# Editing a minibinder against the divalent-cation tolerance protein CutA

Target, CutA from Hyphomonadaceae: MTELLLIRVNCPTQELAYRLAEATVDGRLAACANIEGPIRTIYRWEGKLARDEEYVLWLKATEELWPDLETLIIALHPADTPAILAFPIANAPEKFAKWVKGEVSVS

Starting minibinder: MKIYSVKLTRLPSGLYMVEVDAEIEGTLVRIVVFGNLVIVAFKDENGRFVYLQRWVDGLKPDGDEERARRIAERAAEVALELIREFR

Modelled complex:
């Protein structure tokens, strides 16, 4: 395991995805961010089928800073239960992994 | 404008974040200060979330509670300016 995370955040708007991308990268919590969308989201909420258009924020980060990322994202996300998932990166080229670790702050 | 709450949070990394809940010209507003970035969130007249931001040099939170209050006041002033420009 590389200690790297690929973090996926469902955002109700492209604007939120942009603001989180800027805040997390500028704050050195993530090395980079990618934004894609729109996507269609289908889920059950309060017993009913809901359909939304959303945007996806992807962050390259580390396990060490996950708690910071989670806290910041929740503070800005409008949902009560935002869809934030972290995926461990099993493998990455050594130069890329070193770059990610070097861009994020531990202090 | 009316500030309802100010919360200073120390993140596990040691960085700090200030969260502000306020009412600005009849609109409920969530403001987050992280680093030098002021991020402002509110619902527009159609119920859609709007996010605005402004870089403010020297604003970075540092754990001092009194300074966090001053940051919140400055952030609320920034939020007022941003909302007026938006409208």
């Amino acid at each position: 395991m590389t200690e790297l995370l690929l973090i996926r955040v469902n955002c109700p708007t492209q604007e939120l995805a942009y603001r989180l991308a800027e805040a997390t990268v500028d704050g050195r919590l993530a090395a980079c961010a990618n934004i894609e969308g729109p996507i269609r989201t289908i889920y059950r909420w309060e017993g009913k089928l809901a359909r939304d258009e959303e945007y996806v924020l992807w962050l390259k980060a580390t396990e060490e800073l996950w708690p910071d990322l989670e806290t910041l994202i929740i503070a800005l996300h409008p949902a009560d239960t935002p869809a934030i998932l972290a995926f461990p990166i099993a493998n990455a080229p050594e130069k890329f992994a070193k770059w990610v670790k070097g861009e994020v702050s531990v202090s | 404008m009316k500030i309802y709450s100010v919360k200073l949070t120390r993140l596990p990394s040691g960085l700090y974040m200030v969260e502000v809940d306020a009412e600005i010209e009849g609109t409920l507003v969530r403001i987050v200060v992280f680093g030098n970035l002021v991020i402002v969130a509110f619902k527009d007249e159609n119920g859609r979330f709007v996010y605005l931001q402004r870089w403010v040099d020297g604003l970075k939170p540092d754990g001092d509670e009194e300074r966090a209050r001053r940051i919140a006041e400055r952030a609320a002033e920034v939020a007022l300016e941003l909302i007026r420009e938006f409208r």

All structures and outcomes here are computed predictions, untested by experiment.

## E19→M and V32→W

With E19→M and V32→W, the binder ended up with worse predicted binding. In the starting design, E19 on strand 2 rested against target A75, and V32 on strand 3 against target L76. The mutant could not be placed reliably on CutA. Tryptophan may have been too bulky, but the edits were not tested separately. The starting design remained the template, the best design so far and the basis for the next mutant.

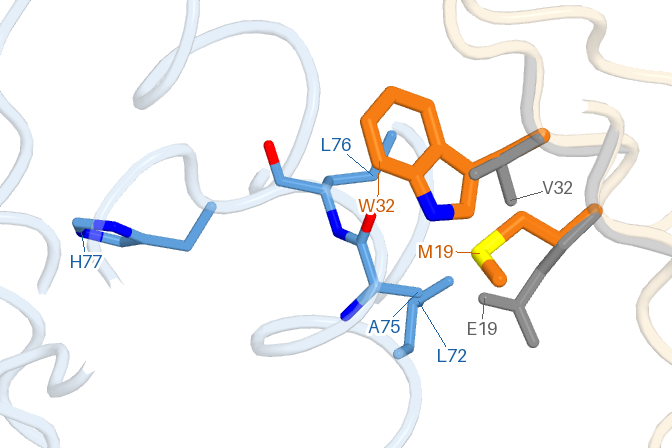
V32→W and E19→M laid onto the earlier pose near target L72, A75 and L76, with old side chains gray, new ones orange and target residues blue. These views use one predicted model apiece and draw its polar contacts as dashes; a bond that most other predictions lack is treated as absent in the text.

## L11→F

Given L11→F, predicted binding rose sharply. On binder strand 1, leucine had lain against D68 and T71 of a target helix. Phenylalanine kept both contacts and also reached target L72, suggesting that its larger, flat ring filled a hydrophobic space that leucine left open. This mutant became the template.

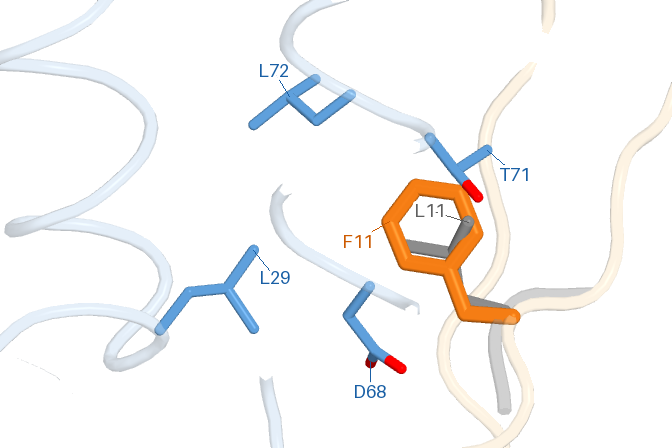
L11→F with target L29, D68, T71 and L72.

## L15→M

The L15→M mutant came back with lower predicted affinity. Leucine, on strand 2, had only grazed target G27, L29 and D68, and methionine grazed G27 alone. A branched side chain may fit here better than a flexible one, though such faint contacts explain little. The template kept L15.

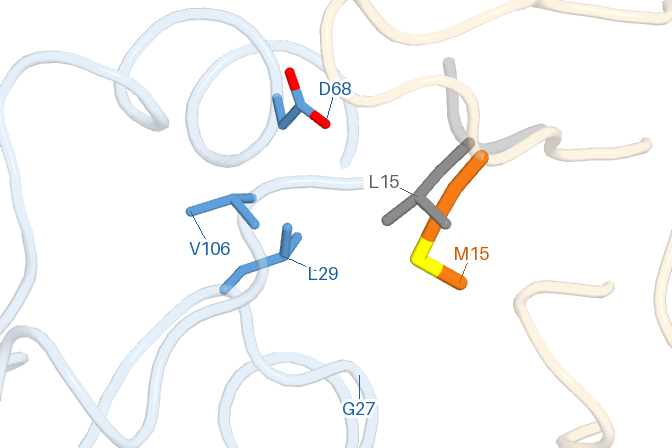
L15→M with target G27, L29, D68 and V106.

## P12→V

Tighter binding was computed for P12→V. Proline in this binder loop had touched target P67. Valine touched both P67 and D68, and its backbone formed a hydrogen bond to D68. Proline has no backbone NH to donate, so freeing that group plausibly helped. Binder F11 also gained contact with target L29, and V12 was carried forward.

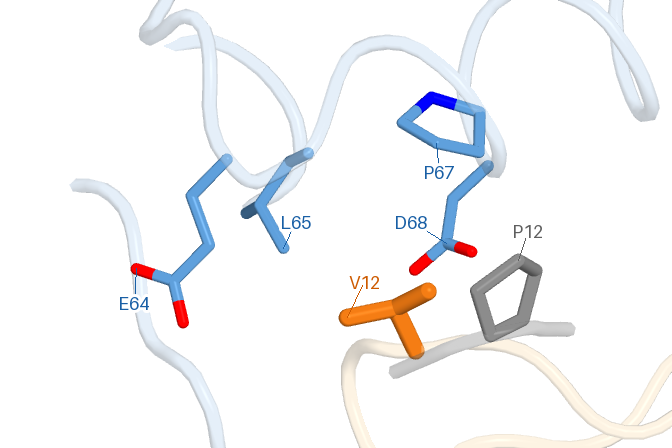
P12→V with target E64, L65, P67 and D68.

## F11→H

As for F11→H, the binder was predicted to bind far worse. Histidine stayed against target D68 and T71 but lost L29 and L72, while binder M17 picked up target T71. The smaller, more polar ring was probably a poor partner for the leucines. The template was unchanged.

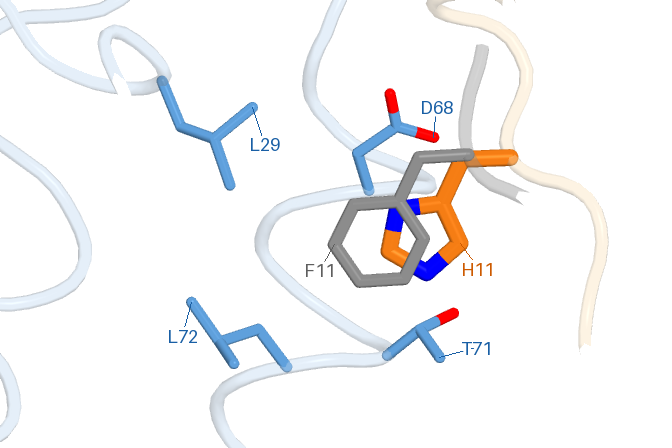
F11→H with target L29, D68, T71 and L72.

## F11→K

Modelled binding dropped steeply with F11→K. No dependable pose emerged, so lysine's contacts were unknown. A charged group would likely be costly beside target L29 and L72, where the phenyl ring had sat. F11 stayed.

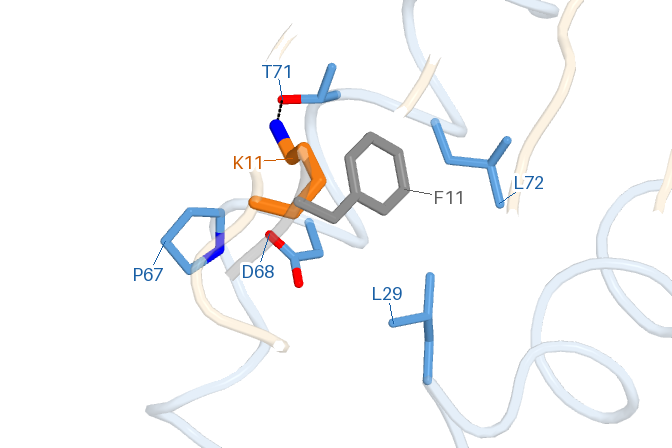
F11→K with target L29, P67, D68, T71 and L72.

## R30→W

For R30→W, the affinity prediction pointed down. Arginine on strand 3 had donated a hydrogen bond to the backbone of target A75, whereas tryptophan found no lasting contact. It seems a useful polar link was given up for nothing in return, and the template kept R30.

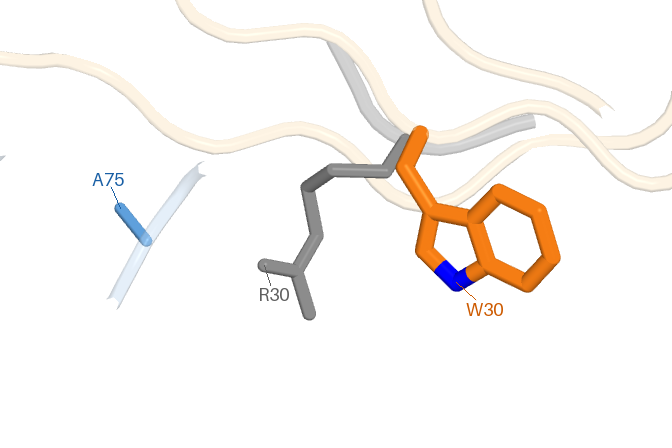
R30→W with target A75.

## E19→V and G35→N

The calculation for E19→V with G35→N gave tighter binding. Binder G35, in a loop, had made no stable contact, but asparagine hydrogen-bonded to both the backbone and side chain of target D26. On strand 2, valine only brushed target A75, where glutamate had packed, and binder Y51 stopped packing against target R19. The new hydrogen bonds are the likelier explanation, although neither edit was tried alone. Both entered the template.

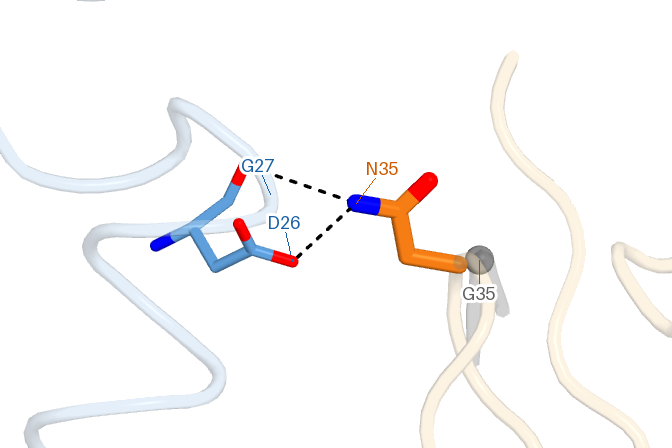
G35→N with target D26 and G27.

## V12→N

With V12→N, the binder was expected to bind about as well as before. Asparagine gave up valine's packing against target L65, P67 and D68, but kept the backbone hydrogen bond to D68 and added a bond to the backbone of target E64. Binder S13 lost its side-chain bond to D68. The tie fits the idea that the backbone matters most at position 12. The template retained valine.

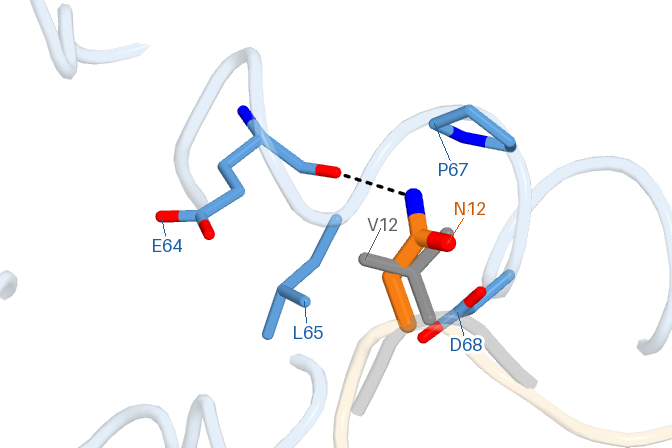
V12→N with target E64, L65, P67 and D68.

## F49→Y

Predicted binding stayed level given F49→Y. Either ring, projecting from strand 5, lay against P78 in a target loop, and the added hydroxyl found no partner on CutA. The edit was not kept.

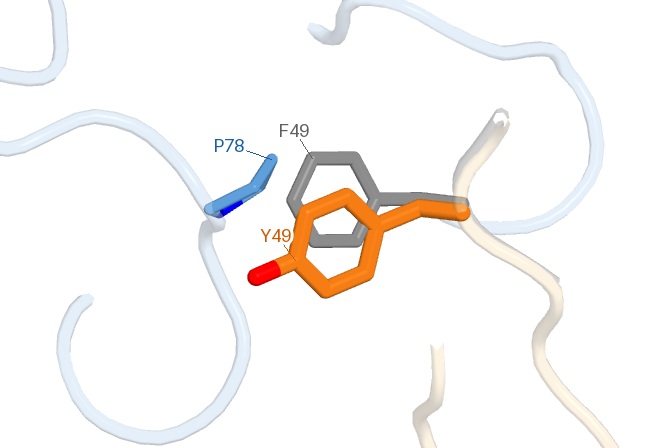
F49→Y with target P78.

## F11→N and G14→I

The mutant carrying F11→N and G14→I showed much lower predicted affinity. Asparagine held none of the ring's contacts, while isoleucine on strand 2 met target E64, L65 and V106, where glycine had only skimmed S107. The binder shifted, and its V12 and S13 lost their backbone hydrogen bonds to target D68. Losing the ring probably hurt, but the added bulk at 14 may have contributed. Neither edit was retained.

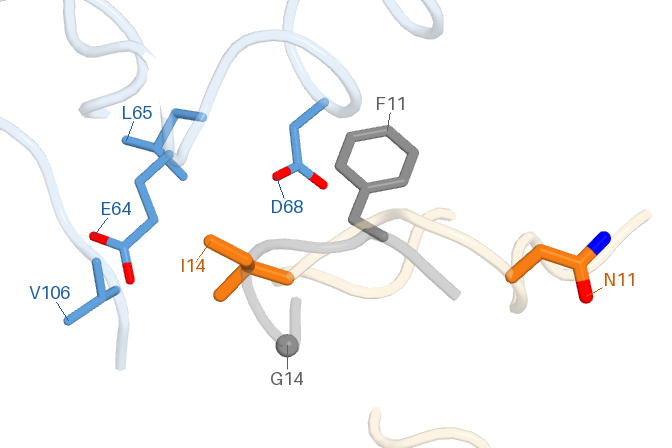
F11→N and G14→I, with the old binder laid onto the new pose, near target E64, L65, D68 and V106.

## Y51→D

Far weaker binding was computed for Y51→D. Tyrosine on strand 5 had packed against target E15 and L16, hydrogen-bonded to the backbone of L76, and bonded to R19 through its own backbone. Aspartate scarcely reached E15, and binder R30 lost its bond to target A75. The new side chain was presumably too short to span the site, and E15 may have repelled its charge. Y51 stayed.

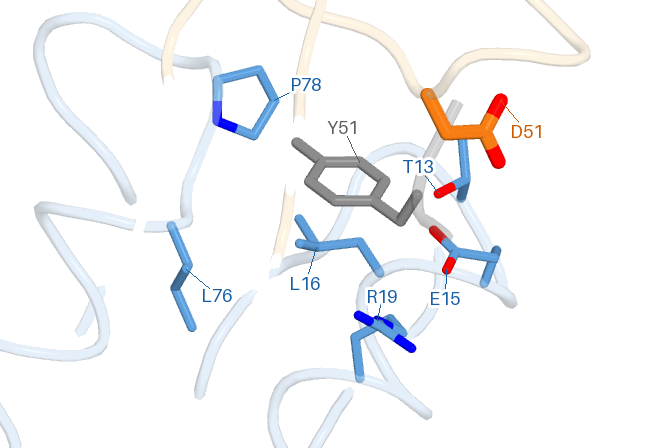
Y51→D with target E15, L16, R19 and L76.

## F11→Y and L52→S

As for F11→Y with L52→S, the binder fared far worse in predicted binding. The model gave no trustworthy pose to inspect. Tyrosine may have pushed a hydroxyl against the target leucines beside F11. Alternatively, replacing binder L52, which had only brushed target R19, may have unsettled strand 5. The effects could not be separated, and both edits were dropped.

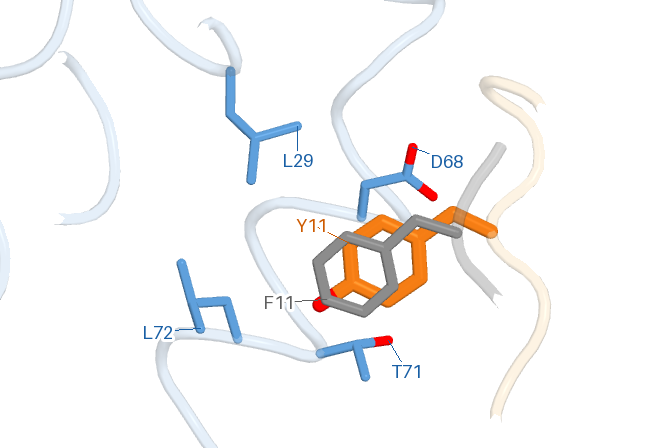
F11→Y with target L29, D68, T71 and L72.

## F11→K alongside V19 and N35

Given F11→K, this time on the template carrying V19 and N35, predicted binding again fell sharply. Lysine lay against target D68 and T71 and hydrogen-bonded to T71, but missed L29 and L72. Binder V12 and S13 also lost their backbone bonds to D68. New contacts from binder L15, N35 and Y51 apparently could not compensate, and the template kept F11.

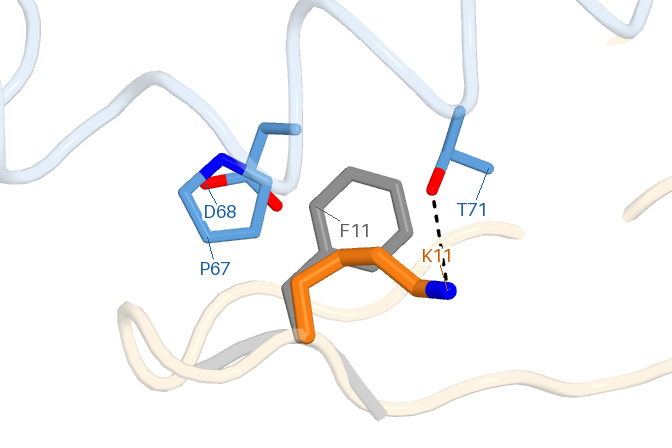
F11→K, with the old binder laid onto the new pose, near target P67, D68 and T71.

## F49→M

The affinity prediction for F49→M came out flat. Methionine covered target P78 as phenylalanine had, and binder Y51 regained packing against target R19. The proline seems to need a nonpolar surface opposite it, aromatic or otherwise. The template stayed as it was.

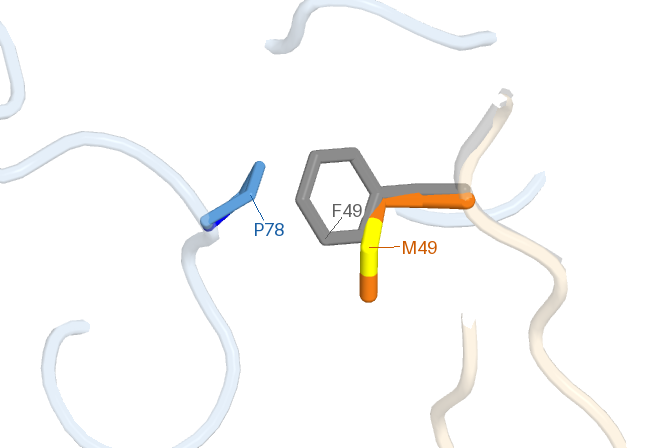
F49→M with target P78.

## V12→L and S13→T

Computed binding was essentially unaltered by V12→L with S13→T. Leucine kept valine's contacts except target L65, which threonine picked up. Threonine lacked serine's side-chain hydrogen bond to target D68, but the loop's backbone bonds to target D68 and S107 survived, which may be why these conservative edits were tolerated. Neither was adopted.

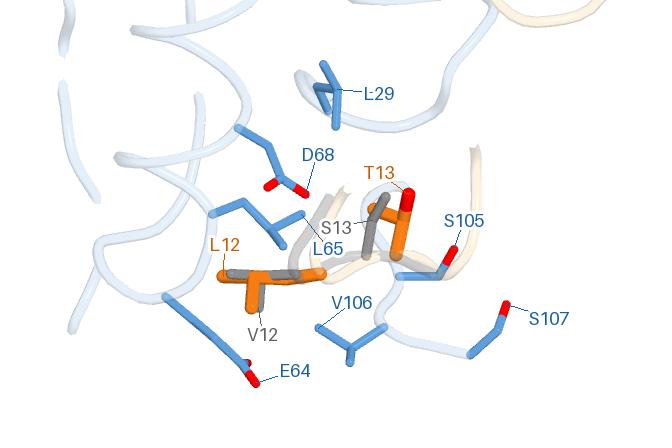
S13→T and V12→L with target E64, L65, D68 and S107.

## Y51→R

With Y51→R, the binder ended up binding far worse in the model. Arginine preserved tyrosine's contacts, reached target P78 and formed a salt bridge with target E15, so the local contacts do not explain the result. Elsewhere, alongside some gains, binder R30 lost its bond to target A75 and binder L37 left target A23, hinting at a poorer overall fit. The template kept Y51.

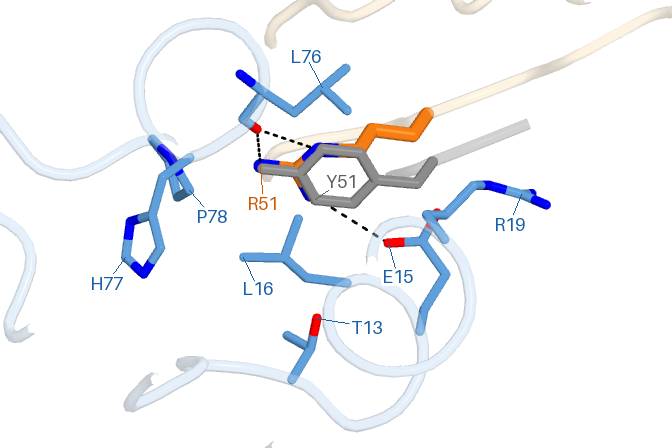
Y51→R with target E15, L16, R19, L76 and P78.

## N35→Y and Q53→Y

Expected binding dropped a long way given N35→Y and Q53→Y. At binder position 35, the hydrogen bonds to target D26 gave way to packing against G27. On strand 5, Y53 still touched target R19 but lost glutamine's hydrogen bond to E22. Both edits removed an amide paired with an acidic target residue, so either could have been responsible. Neither was kept.

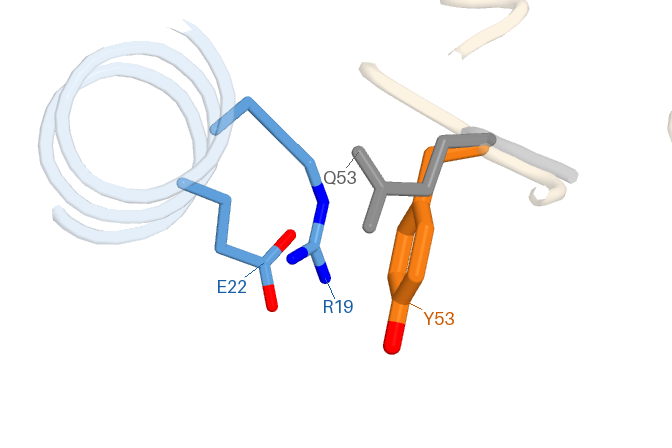
Q53→Y with target R19 and E22.

## S13→F and G14→Y

The S13→F and G14→Y mutant returned a far lower predicted affinity. Phenylalanine settled against target E64, L65 and V106, but serine's hydrogen bonds to D68 and S107 disappeared. Tyrosine, replacing a glycine that had skimmed target S107, made no persistent contact. Binder N35 also lost its bond to the backbone of target D26. Together, the rings probably overfilled this turn, and the template was left alone.

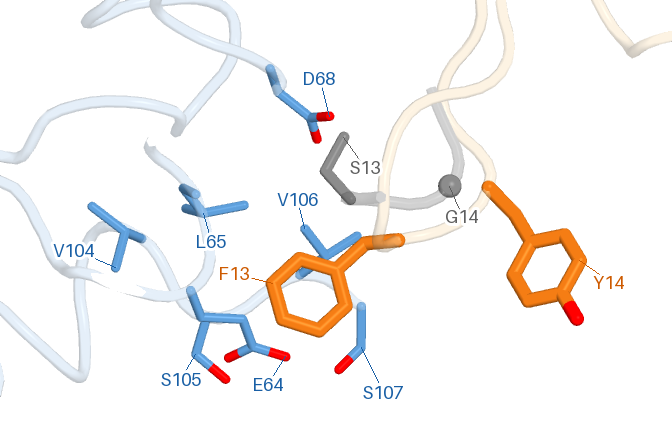
S13→F and G14→Y with target E64, L65, D68, V106 and S107.

## The best design

The best design combined L11→F, P12→V, E19→V and G35→N. It was predicted to bind far better than the starting design, with a confidently modelled interface.

Its sequence: MKIYSVKLTRFVSGLYMVVVDAEIEGTLVRIVVFNNLVIVAFKDENGRFVYLQRWVDGLKPDGDEERARRIAERAAEVALELIREFR

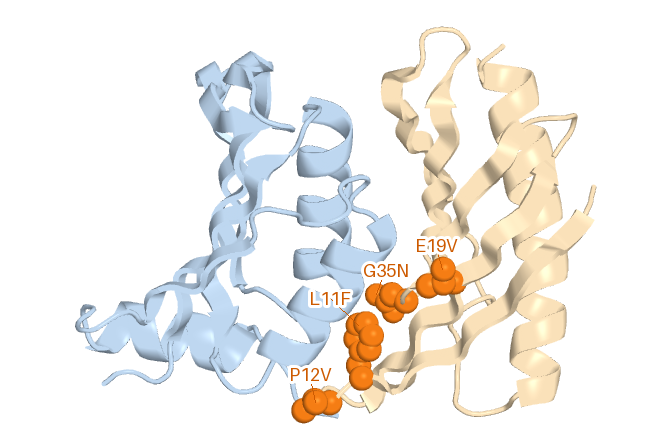
The whole final complex, with the target pale blue, the binder pale orange and the side chains that differ from the start as orange spheres.

## What CutA wants from a binder

The predictions favor phenylalanine at binder position 11, against target L29, D68, T71 and L72. Leucine, histidine and lysine were all far poorer. They also favor tyrosine at 51, spanning target E15, L16 and the backbone of L76, where neither aspartate nor arginine could stand in.

Hydrogen bonds appear to support this packing. The favored binder has a free backbone NH at 12 and a small residue such as serine or threonine at 13, facing target D68. It has arginine at 30 for the backbone of target A75, and amides at 35 and 53 for target D26 and E22, although the evidence for the amides comes from paired edits.

Binder position 49 is more forgiving, accepting phenylalanine, tyrosine or methionine over target P78, while 15 prefers leucine to methionine. Binder M17, V32, F34, L37, I39 and W55 supply further packing, but none was tested individually.

The predictions argue against charge at 11 or 51, proline at 12 and, less certainly, bulky replacements at 13, 14 and 32. Above all, they favor keeping the rings at 11 and 51 and the hydrogen bonds around target D68, even over edits that offer new contacts.